# Fitting a nanobody to an actinomycete monooxygenase

How does a binder grip a surface where oily side chains lie among charges and exposed backbone? It must cover the nonpolar patches while giving partners to the polar groups it takes out of water. This is the problem posed by a largely helical site on an antibiotic biosynthesis monooxygenase from Actinomycetes.

The target sequence, possibly a single domain: MVAVIDVPAEDVASLQRYEDLVLPLLARHGGELERRLRSADGTTEVHVLAFASDAAYRGYLADPERTAHRVLVDGVPVQTRVLEGMVDVR

The starting nanobody (VHH): EVQLLESGGGEVQPGGSLRLSCAASGFTFSSFDMHWYRQAPGKQREWVSTIRTSGTTFYAESVKGRFTISRDNAKNTLYLQMSSLRAEDTAVYYCARDDPDNPYLLVWGQGTLVTVKP

Backbone model:
């Protein structure tokens, strides 16, 4: 799956701190961060994620450590689009 | 419209107990994990406890053994039973629901104040 995440410039540091703390939790749930891309101004990140199942992804989302860190983006108007069923093309 | 309304806050002496409630409406309550957060004066909001749709519970280390989260899906109500209260538990307590379209966001209640003082 591919996630596209956008935040206002004033919230870039908050997003980056949150992601630095929660993305490592992917491995606990059998998930893999294949690519983490960031725009030059930091306002956009693109994450290419791999999970064995939807249940594994939902387990990551429900991880209590991830839940504890969600306060870091409290009040941040995060825009996100999650793209599933993506296949690699030439 | 999604609404979360907390109640049951008040003043209590150290060592006392309170039961907080969160009345939920505007969504299928049984389909969502639910959370309690709190914000002490002058501090950032912090996570307190989570209950999954399965009934599995999680607690912040600072409240383990003293607080119990529960839910009643028939009444669309989330609870937090607090016991052995301490001065550091003084805060506004918020219930929260996940946003199904944005894993970064929570839907918040209005909060209920708990004050632990003589």
């Amino acid at each position: 799956m591919v996630a596209v995440i956008d935040v206002p410039a004033e919230d870039v540091a908050s997003l980056q701190r949150y992601e630095d703390l929660v993305l490592p939790l992917l491995a606990r749930h059998g998930g893999e961060l294949e690519r983490r891309l960031r725009s030059a101004d930091g306002t956009t990140e693109v994450h290419v994620l791999a999970f064995a199942s939807d249940a594994a992804y939902r387990g990551y989302l429900a991880d209590p450590e991830r839940t504890a860190h969600r306060v870091l983006v409290d009040g941040v108007p995060v825009q996100t689009r999650v793209l599933e069923g993506m296949v690699d093309v030439r | 419209e999604v609404q979360l309304l907390e109640s049951g806050g008040g003043e209590v002496q150290p060592g006392g107990s309170l039961r907080l409630s969160c009345a939920a409406s505007g969504f299928t309550f049984s389909s969502f994990d639910m959370h309690w957060y709190r914000q002490a004066p002058g501090k950032q909001r912090e996570w307190v406890s989570t209950i999954r749709t399965s009934g599995t519970t999680f607690y912040a280390e600072s409240v383990k053994g003293r607080f119990t989260i529960s839910r009643d899906n028939a009444k669309n109500t989330l609870y937090l039973q607090m016991s052995s209260l301490r001065a550091e538990d003084t805060a506004v307590y918020y219930c929260a629901r996940d946003d199904p379209d944005n894993p970064y966001l929570l839907v918040w209640g209005q909060g209920t104040l708990v004050t632990v003082k003589p």

Every structure and binding outcome described here is computed, not measured. Numbering runs sequentially along each chain, with no antibody scheme. Target residues are always marked as such; all others belong to the nanobody's framework or its binding loops, CDR1 to CDR3. Each design is made from and compared with the current lead, initially the starting nanobody.

## The CDR3 loop

What do Asp98Arg and Leu106Glu, both in CDR3, do to binding?

Prediction: The pair is predicted to impair binding severely. In the current lead, Asp98 forms a salt bridge with target Arg70, and Leu106 rests against the same arginine. The new design has no reliable bound structure, plausibly because Arg98 turns attraction into repulsion, although Glu106 may contribute.

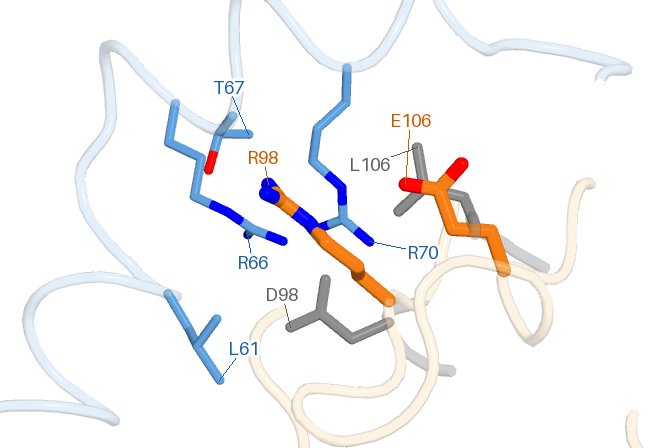
Asp98Arg and Leu106Glu are overlaid on the earlier pose near target Thr67 and Arg70, with old side chains gray, new ones orange and target residues blue. Dashes in these pictures mark polar contacts in a single prediction; only those that persist from model to model count as bonds in the text.

How do Pro103Thr and Leu105Lys fare in the same loop?

Prediction: This design comes out ahead in the prediction and becomes the current lead. Thr103 keeps proline's contact with target Leu61 and its backbone hydrogen bond to target Arg66, and adds another to target Arg70. Lys105, like leucine, bonds to target Arg70 through its backbone. Removing the proline ring may let the loop settle better, but neither change is tested alone.

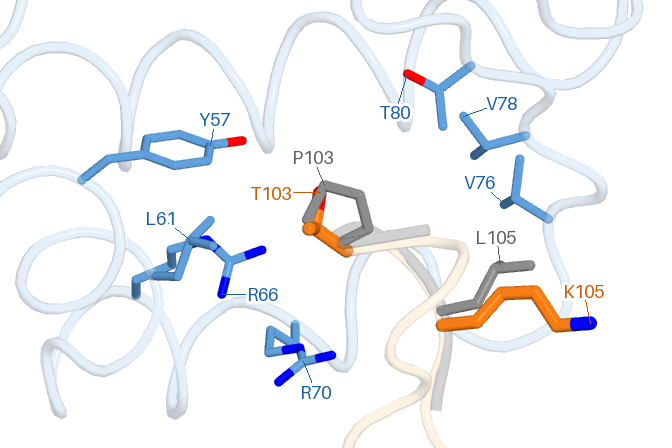
Pro103Thr and Leu105Lys appear with target Leu61, Arg66 and Arg70.

## CDR2 and the neighbouring loops

What follows from Thr50Val and Phe58Leu in CDR2, with Asn102Ser in CDR3?

Prediction: Predicted binding is much weaker, with no dependable placement. Thr50 only grazes target Thr67, but Phe58 lies against target Pro64, and Asn102 hydrogen-bonds to the backbone of target Val78. The smaller leucine and serine may fall short of these partners.

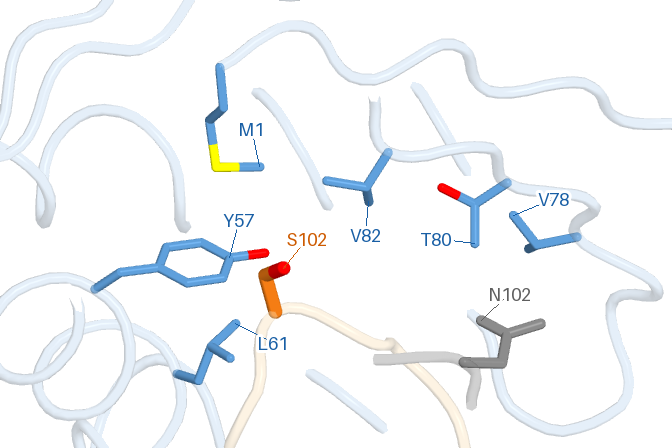
Asn102Ser is overlaid on the earlier pose near target Val78 and Thr80.

What if Phe58Leu comes with His35Phe in CDR1?

Prediction: The combination is predicted to be very harmful. His35 touches target Thr67 and Phe58 meets target Pro64, but their replacements cannot be placed with confidence. Aromatic rings stack well on proline, so the recurring Phe58Leu is a reasonable suspect.

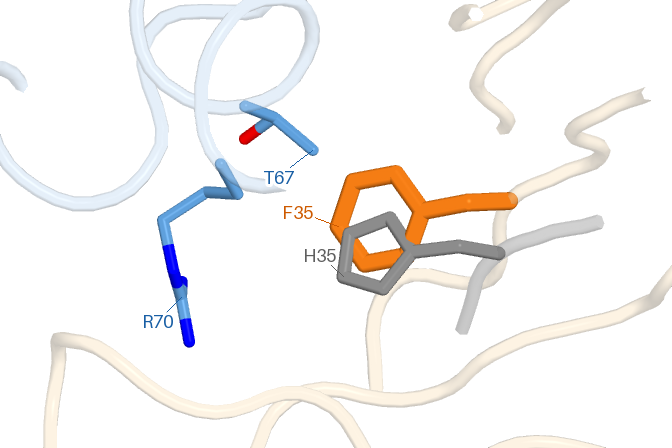
His35Phe is shown beside target Thr67 and Arg70.

How does Phe58Tyr do alongside Tyr104Pro and Leu106Ile in CDR3?

Prediction: This design comes out far behind in the prediction and finds no convincing fit. Tyr104 nestles among target Ile5, Leu15, Tyr18, Val78 and Thr80 and hydrogen-bonds to target Glu19. Proline offers neither the bulk nor the hydroxyl, which probably matters more than the conservative changes beside target Pro64 and Arg70.

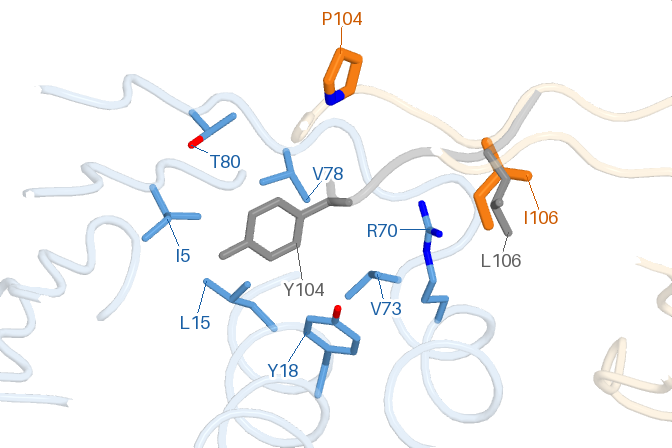
Tyr104Pro and Leu106Ile are overlaid on the earlier pose near target Ile5, Tyr18 and Arg70.

What comes of Phe32Tyr in CDR1 with Arg52Tyr and Ser54Asp in CDR2?

Prediction: The trio is predicted to improve binding and is carried forward. Tyr52 touches target Ala62 and hydrogen-bonds to its backbone, just as arginine does. Positions 32 and 54 make no lasting contact before or after, so the contacts leave this gain unexplained.

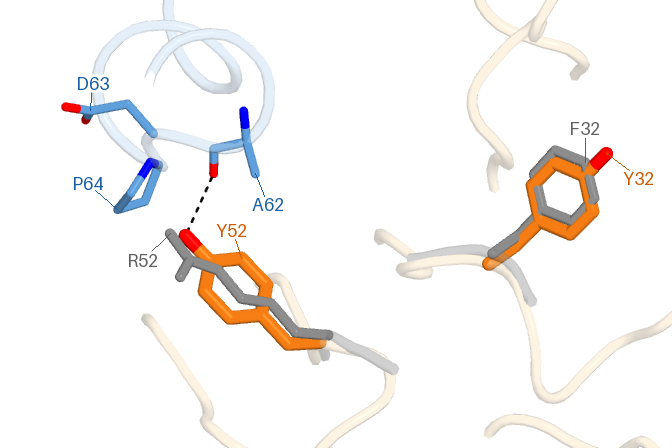
Arg52Tyr and Phe32Tyr appear with target Ala62, Asp63 and Pro64.

Where do Tyr52Ser, Tyr104Phe and Leu106Val take the current lead?

Prediction: They are predicted to be strongly deleterious, leaving the complex uncertain. Phenylalanine lacks the hydroxyl that bonds to target Glu19, serine has less reach toward target Ala62, and valine offers target Arg70 less surface. Any of these losses could matter.

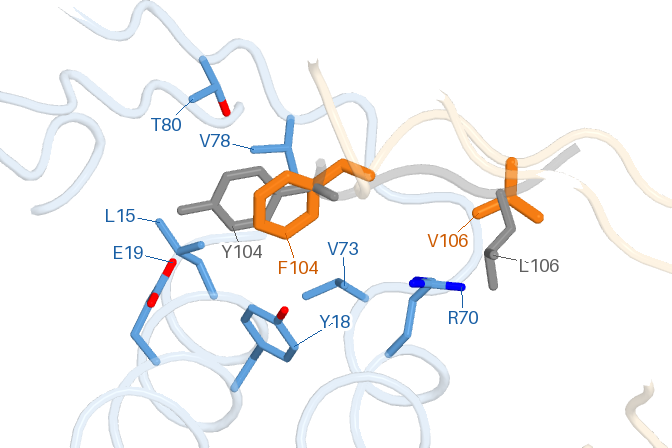
Tyr104Phe and Leu106Val are drawn with target Tyr18, Glu19 and Arg70.

And Asp33Asn in CDR1, together with Tyr52Ile and Phe58Tyr?

Prediction: Predicted binding is stronger, making this the current lead. Asn33, like aspartate, only brushes target Ala62, Ile52 gives up the hydrogen bond to that residue, and Tyr58 keeps a ring on target Pro64. Elsewhere, Asn102 gains contact with target Thr80, and Tyr104 with target Leu15. The benefit may therefore come from a subtle reseating of CDR3.

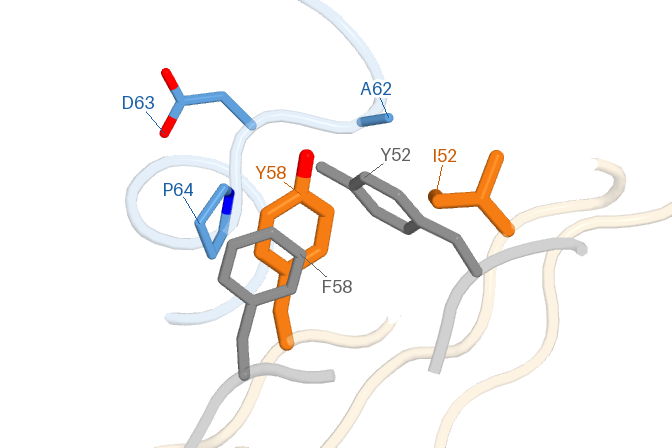
Tyr52Ile and Phe58Tyr are shown near target Ala62 and Pro64.

## The centre and rim of the interface

What happens with Ile52Trp and Tyr104Leu?

Prediction: Predicted binding is far weaker, and no clear binding mode emerges. Leucine is hydrophobic but cannot reproduce tyrosine's flat ring or its bond to target Glu19. Tryptophan also adds considerable bulk where isoleucine just skims target Ala62.

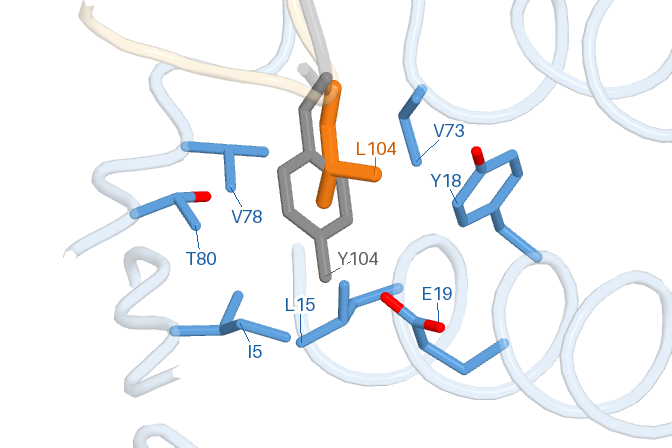
Tyr104Leu appears among target Ile5, Leu15, Tyr18 and Glu19.

How do His35Asn, Thr50Asn and Asp98Ser, one in each loop, fare?

Prediction: They are predicted to impair binding greatly. His35 and Thr50 touch the target only lightly, around its Thr67, whereas Asp98 pairs with target Arg70. Losing that charge is the likeliest reason that the design has no settled position.

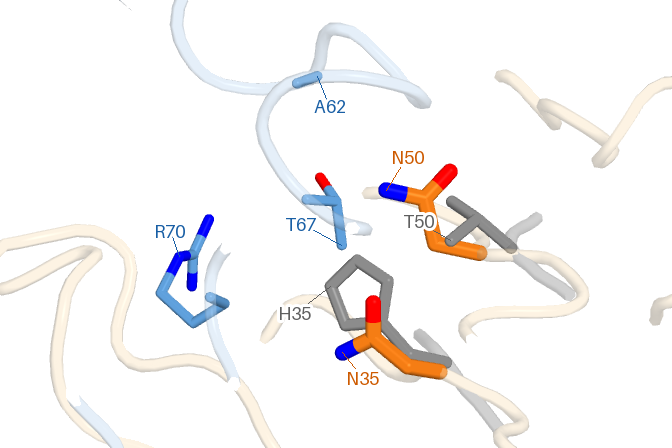
Thr50Asn and His35Asn are drawn with target Ala62, Thr67 and Arg70.

What is the effect of Ile52Tyr with Thr103Asp?

Prediction: The design comes out well behind in the prediction, without a trustworthy complex. Tyr52 sits beside target Ala62 in an earlier lead, so suspicion falls on Asp103. It would put a charge where threonine meets the oily target Leu61, and stripping water from a carboxylate is costly.

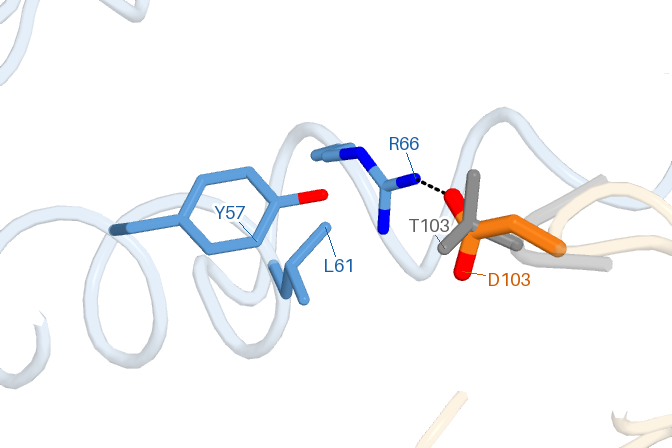
Thr103Asp is shown with target Tyr57, Leu61 and Arg66.

What about Thr50Ser with Asp98Ser and Asp101Thr in CDR3?

Prediction: This set is predicted to be highly deleterious. Thr50 and Asp101 scarcely reach target Thr67 and Thr80, respectively, while Ser98 cannot form the salt bridge to target Arg70. With no reliable structure to inspect, that missing charge pair is again the simplest explanation.

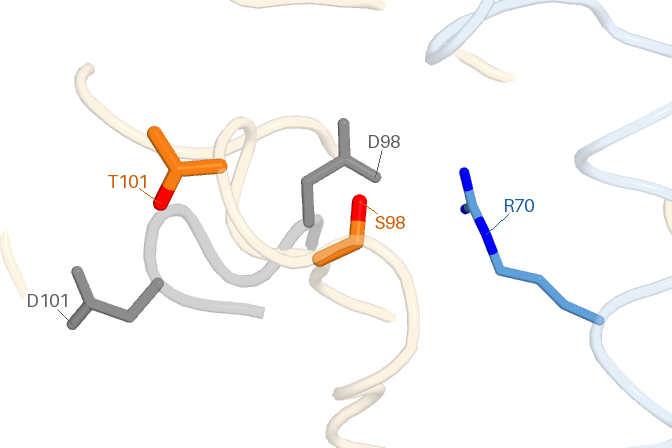
Asp98Ser and Asp101Thr appear with target Arg70.

How does Ile52Arg combine with Thr103Asp?

Prediction: Predicted binding is much weaker, and the docking is uncertain. Arginine at 52 bonds to target Ala62 in the starting design. Two setbacks now pair Asp103 with a previously tolerated residue, strengthening the inference that a carboxylate is unwelcome beside target Leu61.

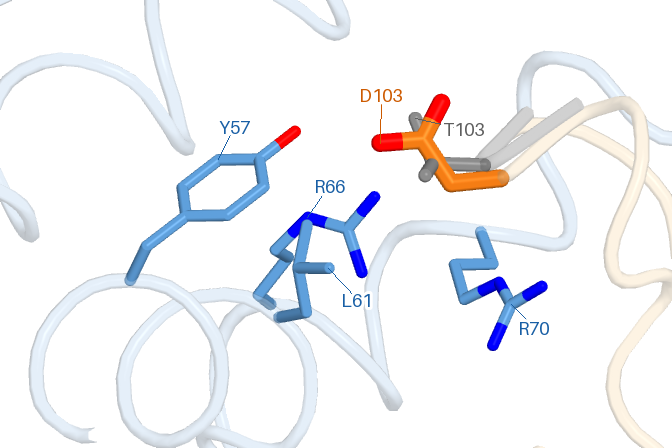
Thr103Asp is drawn near target Leu61, Arg66 and Arg70.

What do Asn33Lys and His35Gln in CDR1 do alongside Tyr104Ile?

Prediction: Together they are predicted to be very harmful, yielding no credible complex. Asn33 and His35 make only glancing contacts, whereas Tyr104 is extensively engaged. Branched isoleucine probably fits poorly against target Leu15 and Tyr18, and it cannot hydrogen-bond to target Glu19 as tyrosine does.

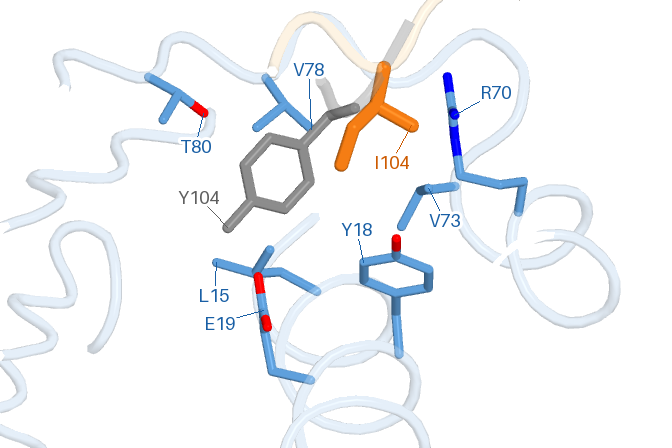
Tyr104Ile appears among target Leu15, Tyr18, Glu19 and Val78.

Where do Thr50Val, Asp98Lys and Leu106Asp leave the design?

Prediction: It comes out far behind in the prediction, with no definite orientation. Target Arg70 would face a like charge at 98 and lose its nonpolar neighbour at 106, and the relocated acid apparently does not compensate. Val50, near target Thr67, may also play a part.

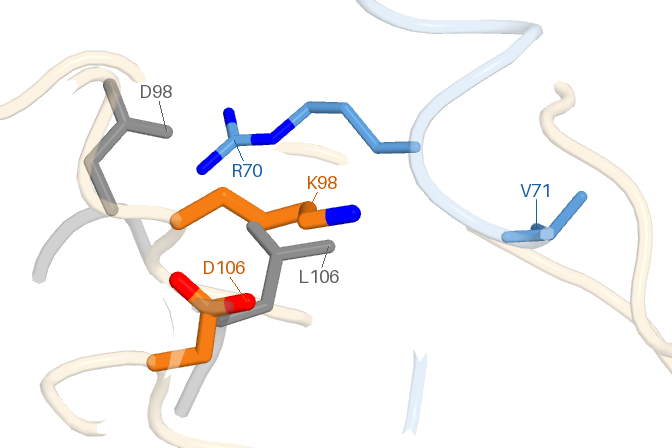
Asp98Lys and Leu106Asp are overlaid on the earlier pose beside target Arg70 and Val71.

## The edge around target Ala62 and Pro64

What results from Thr50Trp and Tyr58Trp in CDR2?

Prediction: The pair is predicted to impair binding sharply. Thr50 is at the margin of target Thr67, and Tyr58 covers target Pro64. Two bulky indole rings may crowd this stretch, though no dependable structure is available to show it.

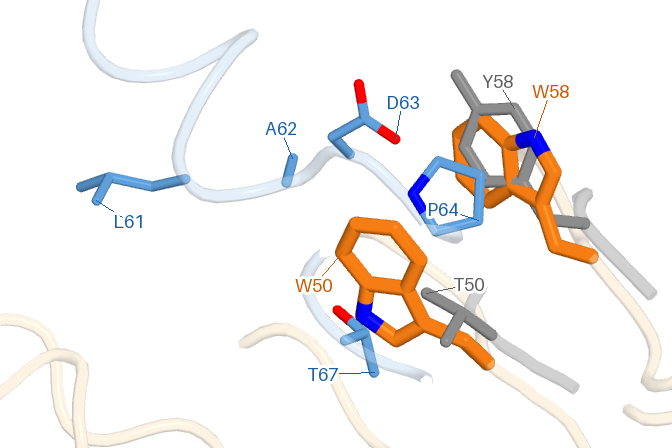
Thr50Trp and Tyr58Trp are shown with target Ala62, Pro64 and Thr67.

How do Ile52Trp, Tyr58Trp and Thr103Tyr behave together?

Prediction: Predicted binding is far weaker, despite new contacts. Trp52 reaches target His29 and bonds to the backbone of target Ala62, Trp58 stays on target Pro64, and CDR1 engages more closely. Tyr103 leaves target Leu61 for target Ala3, Ile5, His47 and Leu49. However, the salt bridges from Asp98 to target Arg70 and from Arg45 to target Asp74 vanish, as does Tyr37's contact with target Val71. The large rings seem to shift the nanobody away from more valuable interactions.

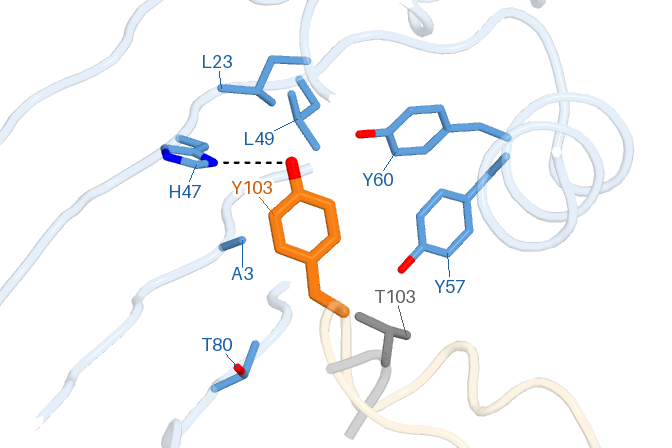
Thr103Tyr is drawn with target Ala3, His47 and Leu49.

What do Ile52Asn, Asp54Gly and Tyr58Phe, all in CDR2, bring?

Prediction: They are predicted to be strongly deleterious, with no secure placement. Ile52 hardly meets target Ala62, Asp54 has no steady partner, and phenylalanine covers target Pro64 in earlier leads. The contacts do not explain the result, although glycine may loosen the loop.

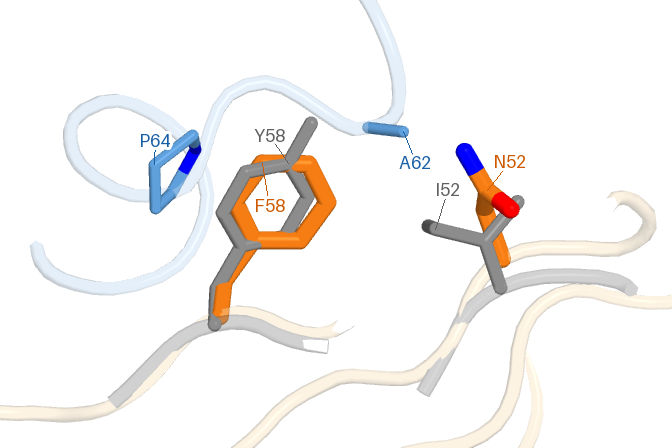
Tyr58Phe and Ile52Asn appear beside target Ala62 and Pro64.

## The whole interface

The best design carries Phe32Tyr, Asp33Asn, Arg52Ile, Ser54Asp, Phe58Tyr, Pro103Thr and Leu105Lys. Its predicted binding is much stronger than that of the starting nanobody, and its interface is modelled with confidence.

Its sequence: EVQLLESGGGEVQPGGSLRLSCAASGFTFSSYNMHWYRQAPGKQREWVSTIITDGTTYYAESVKGRFTISRDNAKNTLYLQMSSLRAEDTAVYYCARDDPDNTYKLVWGQGTLVTVKP

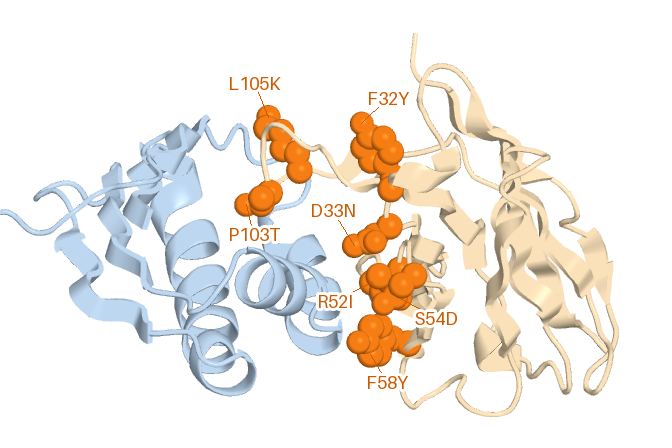
The final complex shows the target in pale blue and the nanobody in pale orange, with side chains that differ from the start as orange spheres.

What does this target want? Because the changes always come in groups, the lessons for single positions are inferences. In CDR3, the predictions favor tyrosine at 104, with its ring in the hydrophobic patch and its hydroxyl on target Glu19. They favor aspartate at 98 and leucine at 106 around target Arg70, a small uncharged residue at 103 beside target Leu61, and Asn102 on the backbone of target Val78.

In CDR2, phenylalanine or tyrosine at 58 suits target Pro64, while position 52 accommodates arginine, tyrosine or isoleucine in different leads. The framework supplies the rest of the modelled interface through residues that are never varied: Tyr37 on target Thr67 and Val71, Trp47 on target Pro64, Thr67 and Ala68, and Arg45 and Trp108 on target Asp74.

The predictions disfavor designs that replace Tyr104, remove or reverse the charge at 98, put an acid at 103, or place leucine at 58. They also disfavor adding several bulky rings at once, which can gain contacts at the expense of the salt bridges.